Substitutions in a nanobody directed at a ribonuclease P protein

The target is the ribonuclease P protein component from Alphaproteobacteria: MKRLKQRADFLAAAAGHRAPAGGFVLQARDRHEDGPVRVGFTCSKKVGNSVERNRVRRRLREVVRLSPPEAMRRGFDYVLIGRTTALQMPFDRLVEDFGRALRRVHASRPDPKSQSVNAGGTPNTTPHRGAK

The starting nanobody, numbered sequentially along its chain, is: QVQLVESGGGLVQPGGSLRLSCVDSRSISDVEISNWYRQAPGKERELVAALINDDDTYYADSVKGRFTISRDNAKNTVYLQMRDLKPEDTAVYYCNLAYERLEGRSPWGQGTQVTVSS

Computed backbone of the complex, before any changes:
């Protein structure tokens, strides 16, 4: 599993599948290629100052680390957009909500390859940073 | 259900300008990210521009300095102002709006054709 780093890849994830949860929104994008799972973490500016946003990102990183690896699919980008409620939400609720959100994004029909998106520009390995 | 509609494309000479519009029947006040993509024949859709939270922008290197994304919440419209158009900008242009509360995929419209040709 790798971290999503490029801004264009985060933005490309916004064209994928969204599943809102109590403390975050999960976005899932099929890259239509064989490759590692990539996960990115962002926060809405509504969450608060940089300390609060860093806390939310840290909590969400831990949620993903503790989740079963088989719940995420190879060739996919996932972006978790933290919400204000993630600051105080019980951690076990975030873990449970993440598992449900993963099931929702994968229960839907896959993106047609004819509508797959490229982040634009010149990525080093794979497309980067965004929302759907 | 009615979905977003792109418009404002057309045939234009190199160096010319066009303004694309994207209108959704739903209010765009809840849109977190407004994206413009383009797709030339035989190519994948590529991200051209994005507006994040009404104040942060992204532009692909190929259009930086020439294109400007904006939105008008009162008119429920997202715009792509294109200046100094080049033949390589020829494509179908699509918008895609990421709503804060939307579950599932934001739908794609049919797009609007931009052709830059002398």
């Amino acid at each position: 599993m790798k971290r999503l780093k490029q801004r264009a890849d985060f933005l490309a994830a916004a064209a994928g599948h969204r599943a809102p949860a109590g403390g975050f929104v999960l976005q899932a994008r099929d890259r239509h290629e064989d490759g590692p799972v990539r996960v990115g973490f962002t926060c809405s500016k509504k969450v608060g100052n940089s300390v609060e946003r860093n806390r939310v990102r840290r909590r969400l990183r831990e949620v993903v680390r503790l989740s079963p690896p088989e719940a995420m699919r190879r060739g996919f980008d996932y972006v978790l957009i933290g919400r204000t409620t993630a600051l105080q939400m019980p951690f076990d609720r975030l873990v449970e909500d993440f598992g449900r959100a993963l099931r929702r994004v994968h229960a839907s029909r896959p993106d047609p390859k004819s509508q797959s998106v490229n982040a634009g520009g010149t990525p080093n390995t794979t497309p980067h940073r965004g929302a759907k | 259900q009615v979905q977003l509609v792109e418009s404002g494309g057309g045939l234009v000479q190199p160096g010319g300008s066009l303004r694309l519009s994207c209108v959704d029947s739903r209010s765009i006040s809840d849109v977190e990210i407004s994206n413009w993509y383009r797709q030339a024949p035989g190519k994948e859709r590529e991200l051209v521009a994005a507006l994040i939270n009404d104040d942060d922008t992204y532009y692909a290197d190929s259009v930086k300095g020439r294109f400007t994304i904006s939105r008008d919440n009162a008119k429920n419209t997202v715009y792509l102002q294109m200046r100094d158009l080049k033949p390589e900008d020829t494509a179908v242009y699509y918008c895609n709006l990421a709503y804060e509360r939307l579950e599932g995929r934001s739908p794609w419209g049919q797009g609007t054709q931009v052709t830059v040709s002398s």

All structures and binding effects described here are computational predictions, not measurements.

1. D55Y/Y58I is strongly disfavored by the calculation relative to the starting design, which remains the parent. In the binder's CDR2, D55 forms a salt bridge with target K45, and Y58 lies against target R7, A8 and L11. The candidate gives up both a complementary charge and a broad aromatic face, and it cannot be placed reliably on the target. Either loss could be responsible.

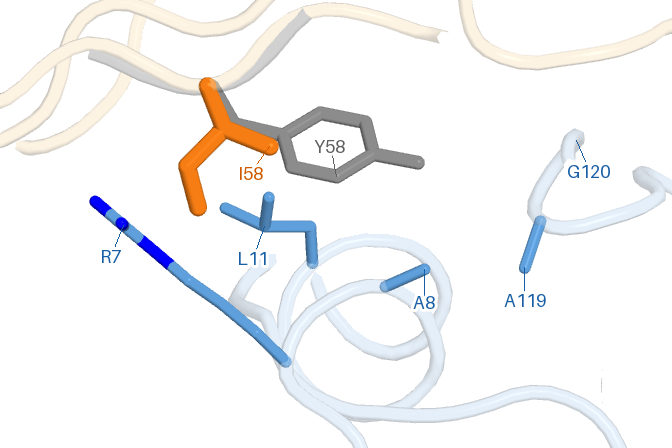
Y58I near target R7, A8 and L11, with the old side chain in gray, the new one in orange and target residues in blue. In every panel, a dashed line is a polar contact in that particular model; a bond that most other predictions lack is treated as absent in the text.

2. E32D/L102K is predicted to improve binding and becomes the parent. The shorter D32 in CDR1 keeps the salt bridge to target R18, while K102 in CDR3 only grazes target R18 and P20, as the leucine did. Nearby, binder A98 settles against R18, although binder E100 loses its backbone hydrogen bond to that residue, and binder I33 and E103 lose contact with target L11 and P20, respectively. These exchanges do not clearly explain the gain.

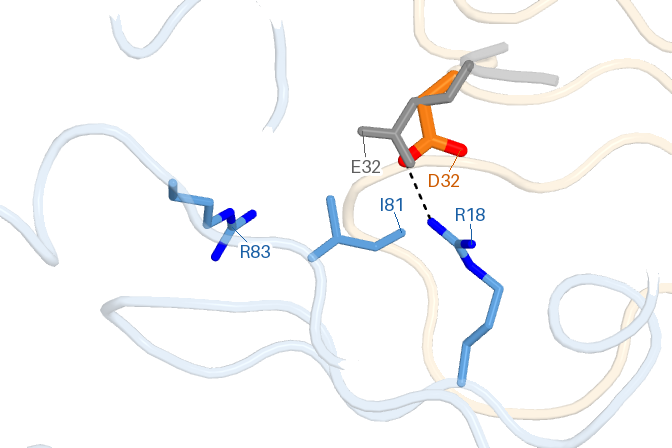
E32D beside target R18, I81 and R83.

3. With R101G/K102L, predicted binding is much weaker, and no dependable pose emerges. Binder R101 sits close to the like charge of target R83, so its removal might seem helpful. Because K102L merely restores the starting residue, suspicion falls on the glycine, which may leave CDR3 too flexible.

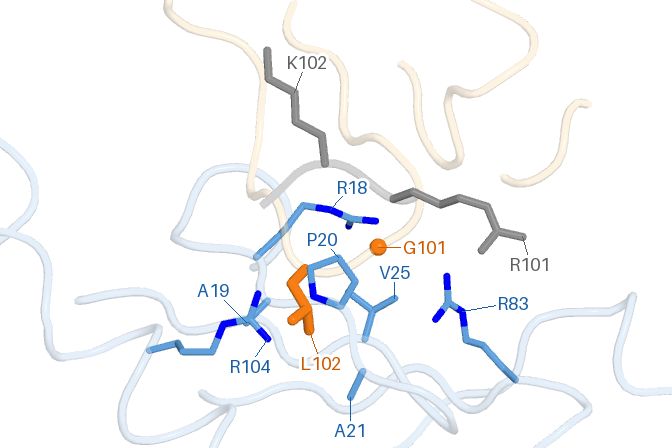
R101G/K102L near target R18, P20 and R83.

4. D56Q/E100Q underperforms the parent in silico. Binder D56 and E100 form salt bridges with target R7 and R83, respectively, and the neutral amides keep neither. Q56 only brushes target K45, and Q100 lies loosely near target R18, P20, V25 and R83. Binder E103 also trades its salt bridge with target R104 for packing against P20. This basic surface appears to favor true negative charges over similarly shaped polar groups.

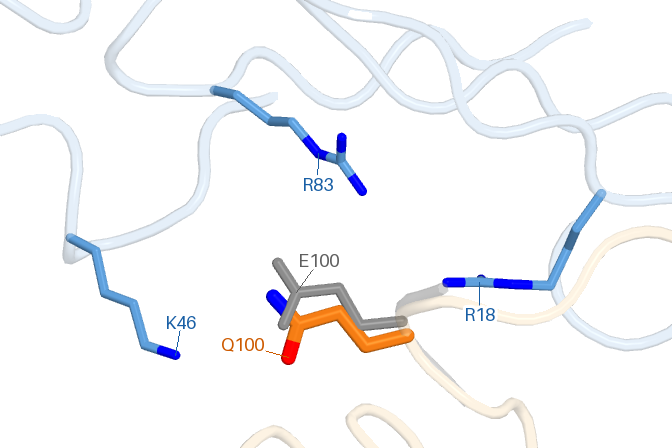
E100Q with target R18, K46 and R83.

5. Y58L/R105D is predicted to impair binding severely. In the parent, R105 of CDR3 rests on target H17, forms a salt bridge with D111, and hydrogen-bonds to S108 and the backbone of R109. Aspartate is too short to be likely to reproduce these contacts and would repel D111, while leucine removes the binder's ring at position 58. The complex no longer has a well-defined arrangement.

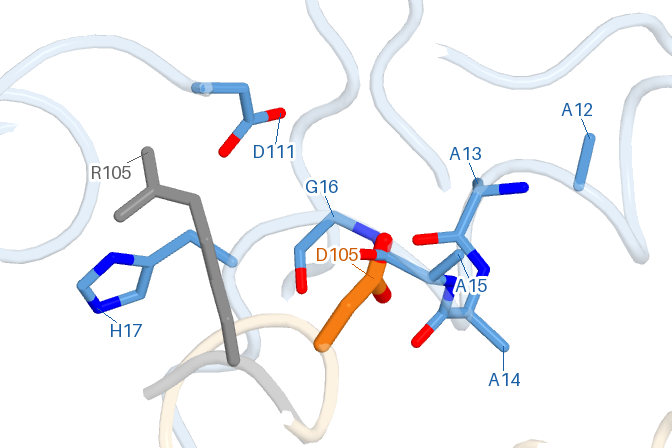
R105D near target G16, H17 and D111.

6. The calculation weighs heavily against R101Y/E103D, finding no convincing binding mode. Binder E103 both packs against and pairs with target R104, and an acid shorter by one methylene may fall out of reach. Tyrosine removes the like charge between binder position 101 and target R83, but any benefit does not show in this combination.

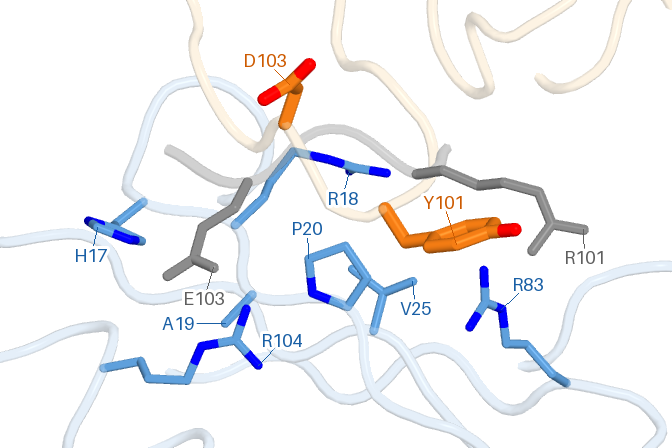
R101Y/E103D near target P20, R83 and R104.

7. Under Y58V/Y99V, the modelled interaction gets far weaker and the pose becomes uncertain. Valine probably cannot cover the patch on target R7, A8 and L11 that binder Y58 occupies. Binder Y99 has only marginal contact with target R18, although its ring could help shape CDR3. Isoleucine, leucine and valine at position 58 have now all fared poorly, each alongside another substitution.

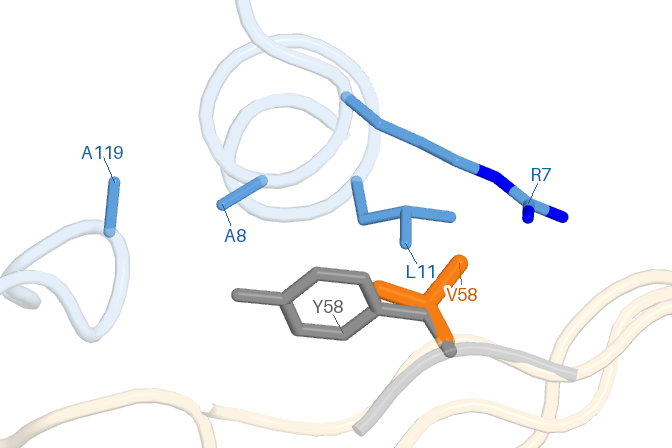
Y58V facing target R7, A8 and L11.

8. D55G/E100F falls well short of the parent in silico and yields no trustworthy pose. Binder D55 makes only faint contact with target K45 in this parent, whereas binder E100 pairs with target R83. Replacing that acid with a bulky nonpolar ring among basic residues is a plausible cause, though the added flexibility of glycine in CDR2 may contribute.

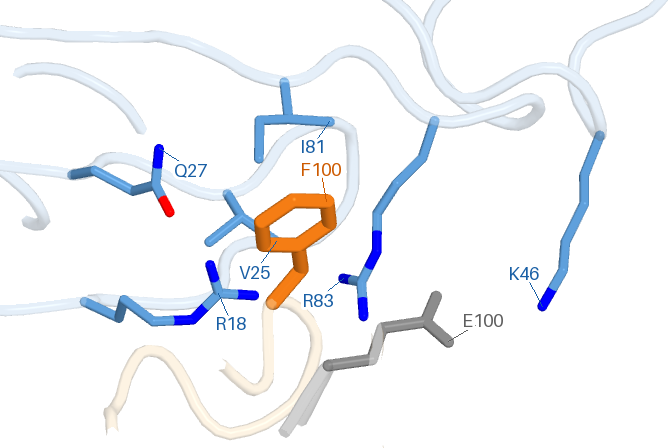
E100F among target R18, K46, I81 and R83.

9. Predicted binding drops sharply with K102N/G104F, for which the binder finds no settled position. Binder K102 is peripheral, but G104 forms a main-chain hydrogen bond with the backbone of R18, in a strand of the target. Glycine permits close approach and unusual backbone angles, and phenylalanine may prevent one or both.

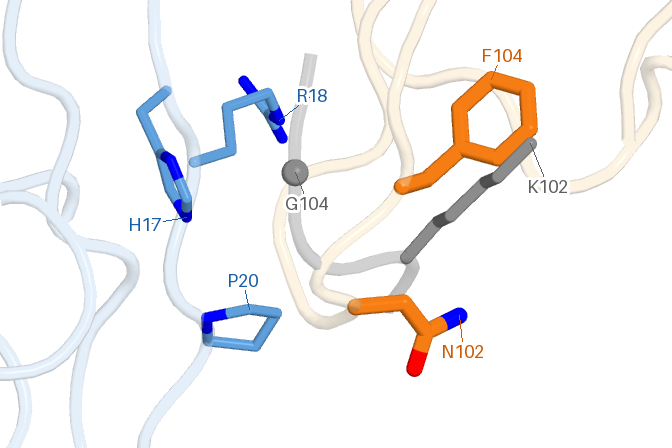
K102N/G104F beside target H17, R18 and P20.

10. Y99F/R105F is also heavily disfavored by the calculation, with no reliable complex. Binder position 99 loses only a hydroxyl group, whereas position 105 loses the guanidinium that pairs with target D111. A phenyl ring might still lie on target H17, but it offers neither charge nor side-chain hydrogen bonds, making R105F the likelier cause.

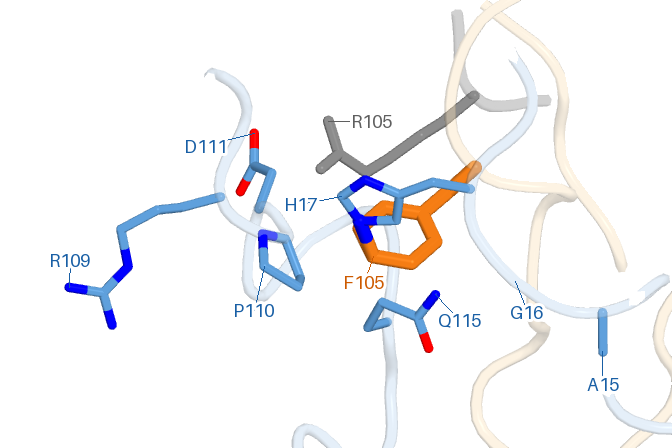
R105F near target H17, R109 and D111.

11. I33M/G104N is predicted to weaken binding greatly, leaving the pose unresolved. Binder I33 in CDR1 contacts target A14, and methionine retains its hydrophobic character in a longer, more flexible form. Asparagine adds a side chain where binder G104 meets the backbone of target R18. That may be enough to disturb the pairing, although the methionine cannot be excluded.

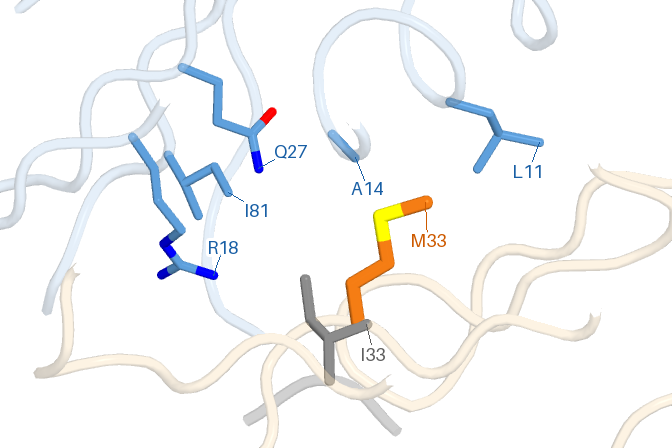
I33M near target L11, A14 and R18.

12. I52Q/Y58W outperforms the parent in silico and is carried forward as the new parent. Binder position 52 exchanges packing on target L11 for a hydrogen bond to target R7. W58 retains the contacts with target R7, A8 and L11 using a larger ring system. Binder N35 gains a hydrogen bond to the L11 backbone, binder E103 gains one to target H17, and binder E44 meets target N124, while binder R45 leaves target V117. An aromatic face and a polar partner seem to suit this helix, though their contributions cannot be separated.

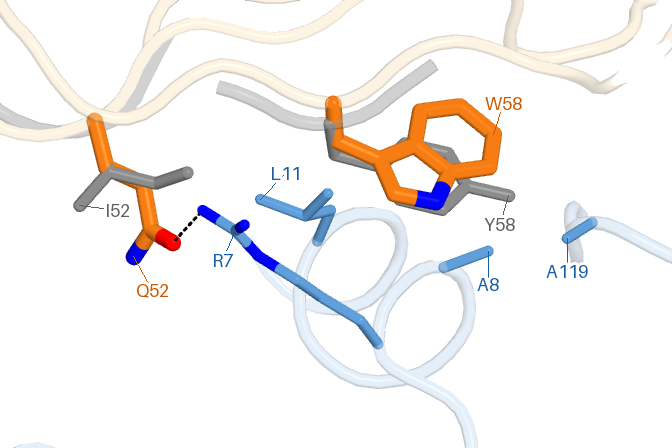
I52Q/Y58W against target R7, A8 and L11.

13. Against this new parent, Y99D/G104N gives much weaker predicted binding and no credible pose. Binder Y99 and G104 both engage target R18 through hydrogen bonds involving backbone atoms. An aspartate might be expected to suit a nearby arginine, but such bonds depend on loop geometry, which either substitution could disturb.

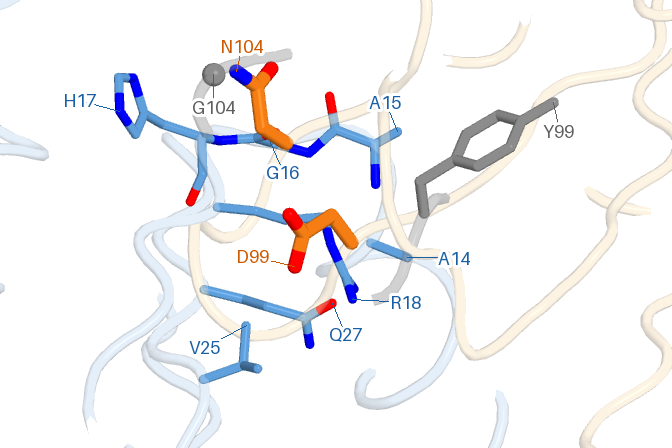
Y99D/G104N near target G16, H17 and R18.

14. The modelled interaction gets weaker with E100D/R105K, although both charges are conserved. Binder position 100 switches from a salt bridge with target K46 to a salt bridge and backbone hydrogen bond with target R83. K105 keeps contact with target H17 but loses the arginine's packing on G16 and D111 and its salt bridge with D111. The pose shifts, and binder Y37, E44 and E103 lose contacts with target V117, N124 and H17, respectively. Side-chain reach and shape evidently matter alongside charge.

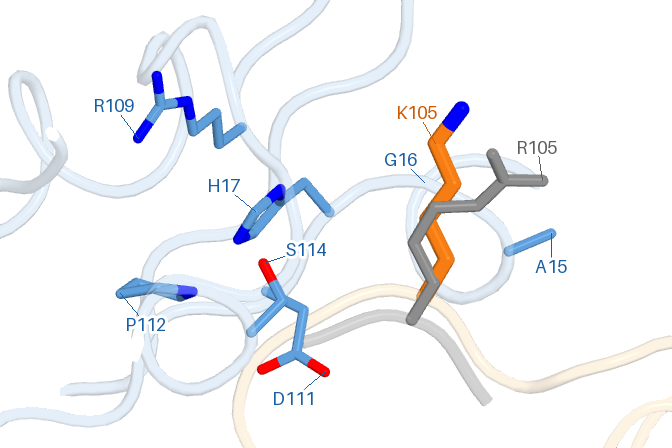
R105K beside target G16, H17 and D111.

15. N53R/G104E underperforms by a wide margin in silico, and its placement is indeterminate. Binder N53 lies at the fringe of target K45, where arginine would introduce a like charge. Glutamate replaces the glycine that pairs with the backbone of target R18. Aromatic, amide and acidic replacements of binder G104 have all accompanied loss of the pose, suggesting that this position accommodates a side chain poorly.

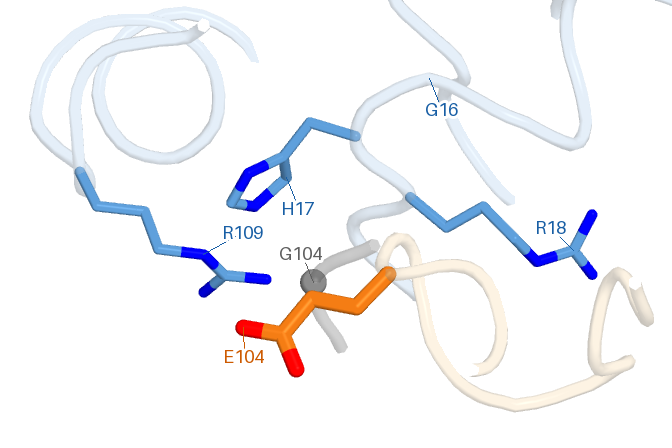
G104E near target H17, R18 and R109.

16. D32R/R101S is predicted to impair binding substantially. Binder R32 rests on target I81 and no longer pairs with target R18, whose charge it now shares. S101 stays as loosely associated with target P20 and R83 as the arginine was. The pose shifts, and binder N35, Y37 and E44 lose their contacts with target L11, V117 and N124, respectively. The charge reversal is the more plausible explanation.

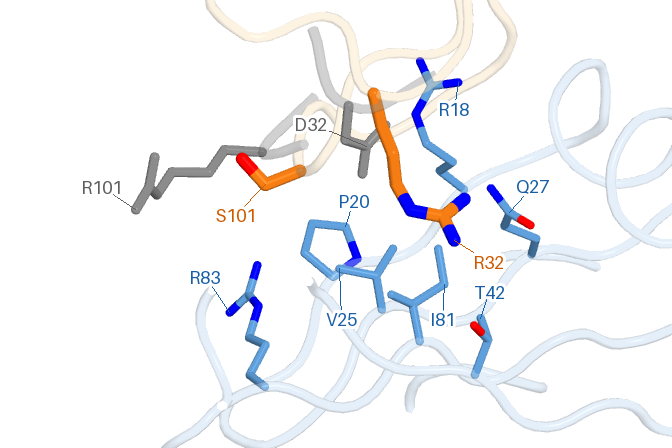
D32R/R101S near target R18, P20, I81 and R83.

The best design overall is candidate 12, which carries E32D/I52Q/Y58W/L102K. Its predicted binding is much stronger than that of the starting nanobody, although the modelled interface is only moderately confident.

Its sequence is: QVQLVESGGGLVQPGGSLRLSCVDSRSISDVDISNWYRQAPGKERELVAALQNDDDTWYADSVKGRFTISRDNAKNTVYLQMRDLKPEDTAVYYCNLAYERKEGRSPWGQGTQVTVSS

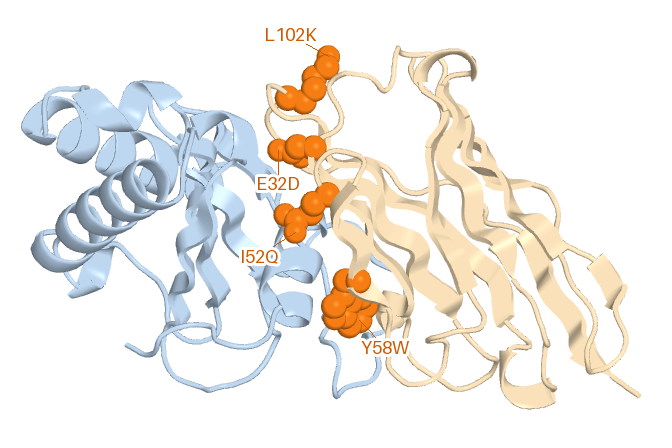
The final complex, with the target in pale blue, the binder in pale orange and side chains that differ from the start as orange spheres.

Since every candidate combines two substitutions, preferences at single positions remain inferences. On the target helix bearing R7, A8 and L11, the predictions favor a large aromatic at binder position 58, with tryptophan paired with a hydrogen-bonding glutamine at 52 performing best. Binder L47, A50 and I33 add nonpolar packing around target L11 and A14. Along the target strand at R18, they favor glycine at binder position 104 and retention of Y99, preserving the backbone hydrogen bonds. Framework residues also meet target Q115, V117 and T122 to N124, but these were never substituted.

The predictions further favor acids opposite the target's basic residues: binder D32 for R18, D55 for K45, D56 for R7, E100 for K46 or R83, and E103 for R104. Target D111 calls for the opposite charge, best supplied by arginine at binder position 105. The changes to avoid, on this computed evidence, are aliphatic residues at 58, a side chain at 104, replacement of R105 even by lysine, neutralizing or reversing the paired acids, and shortening E100 or E103. Nor does any tested replacement of binder R101 appear in a favored candidate, despite its proximity to target R83.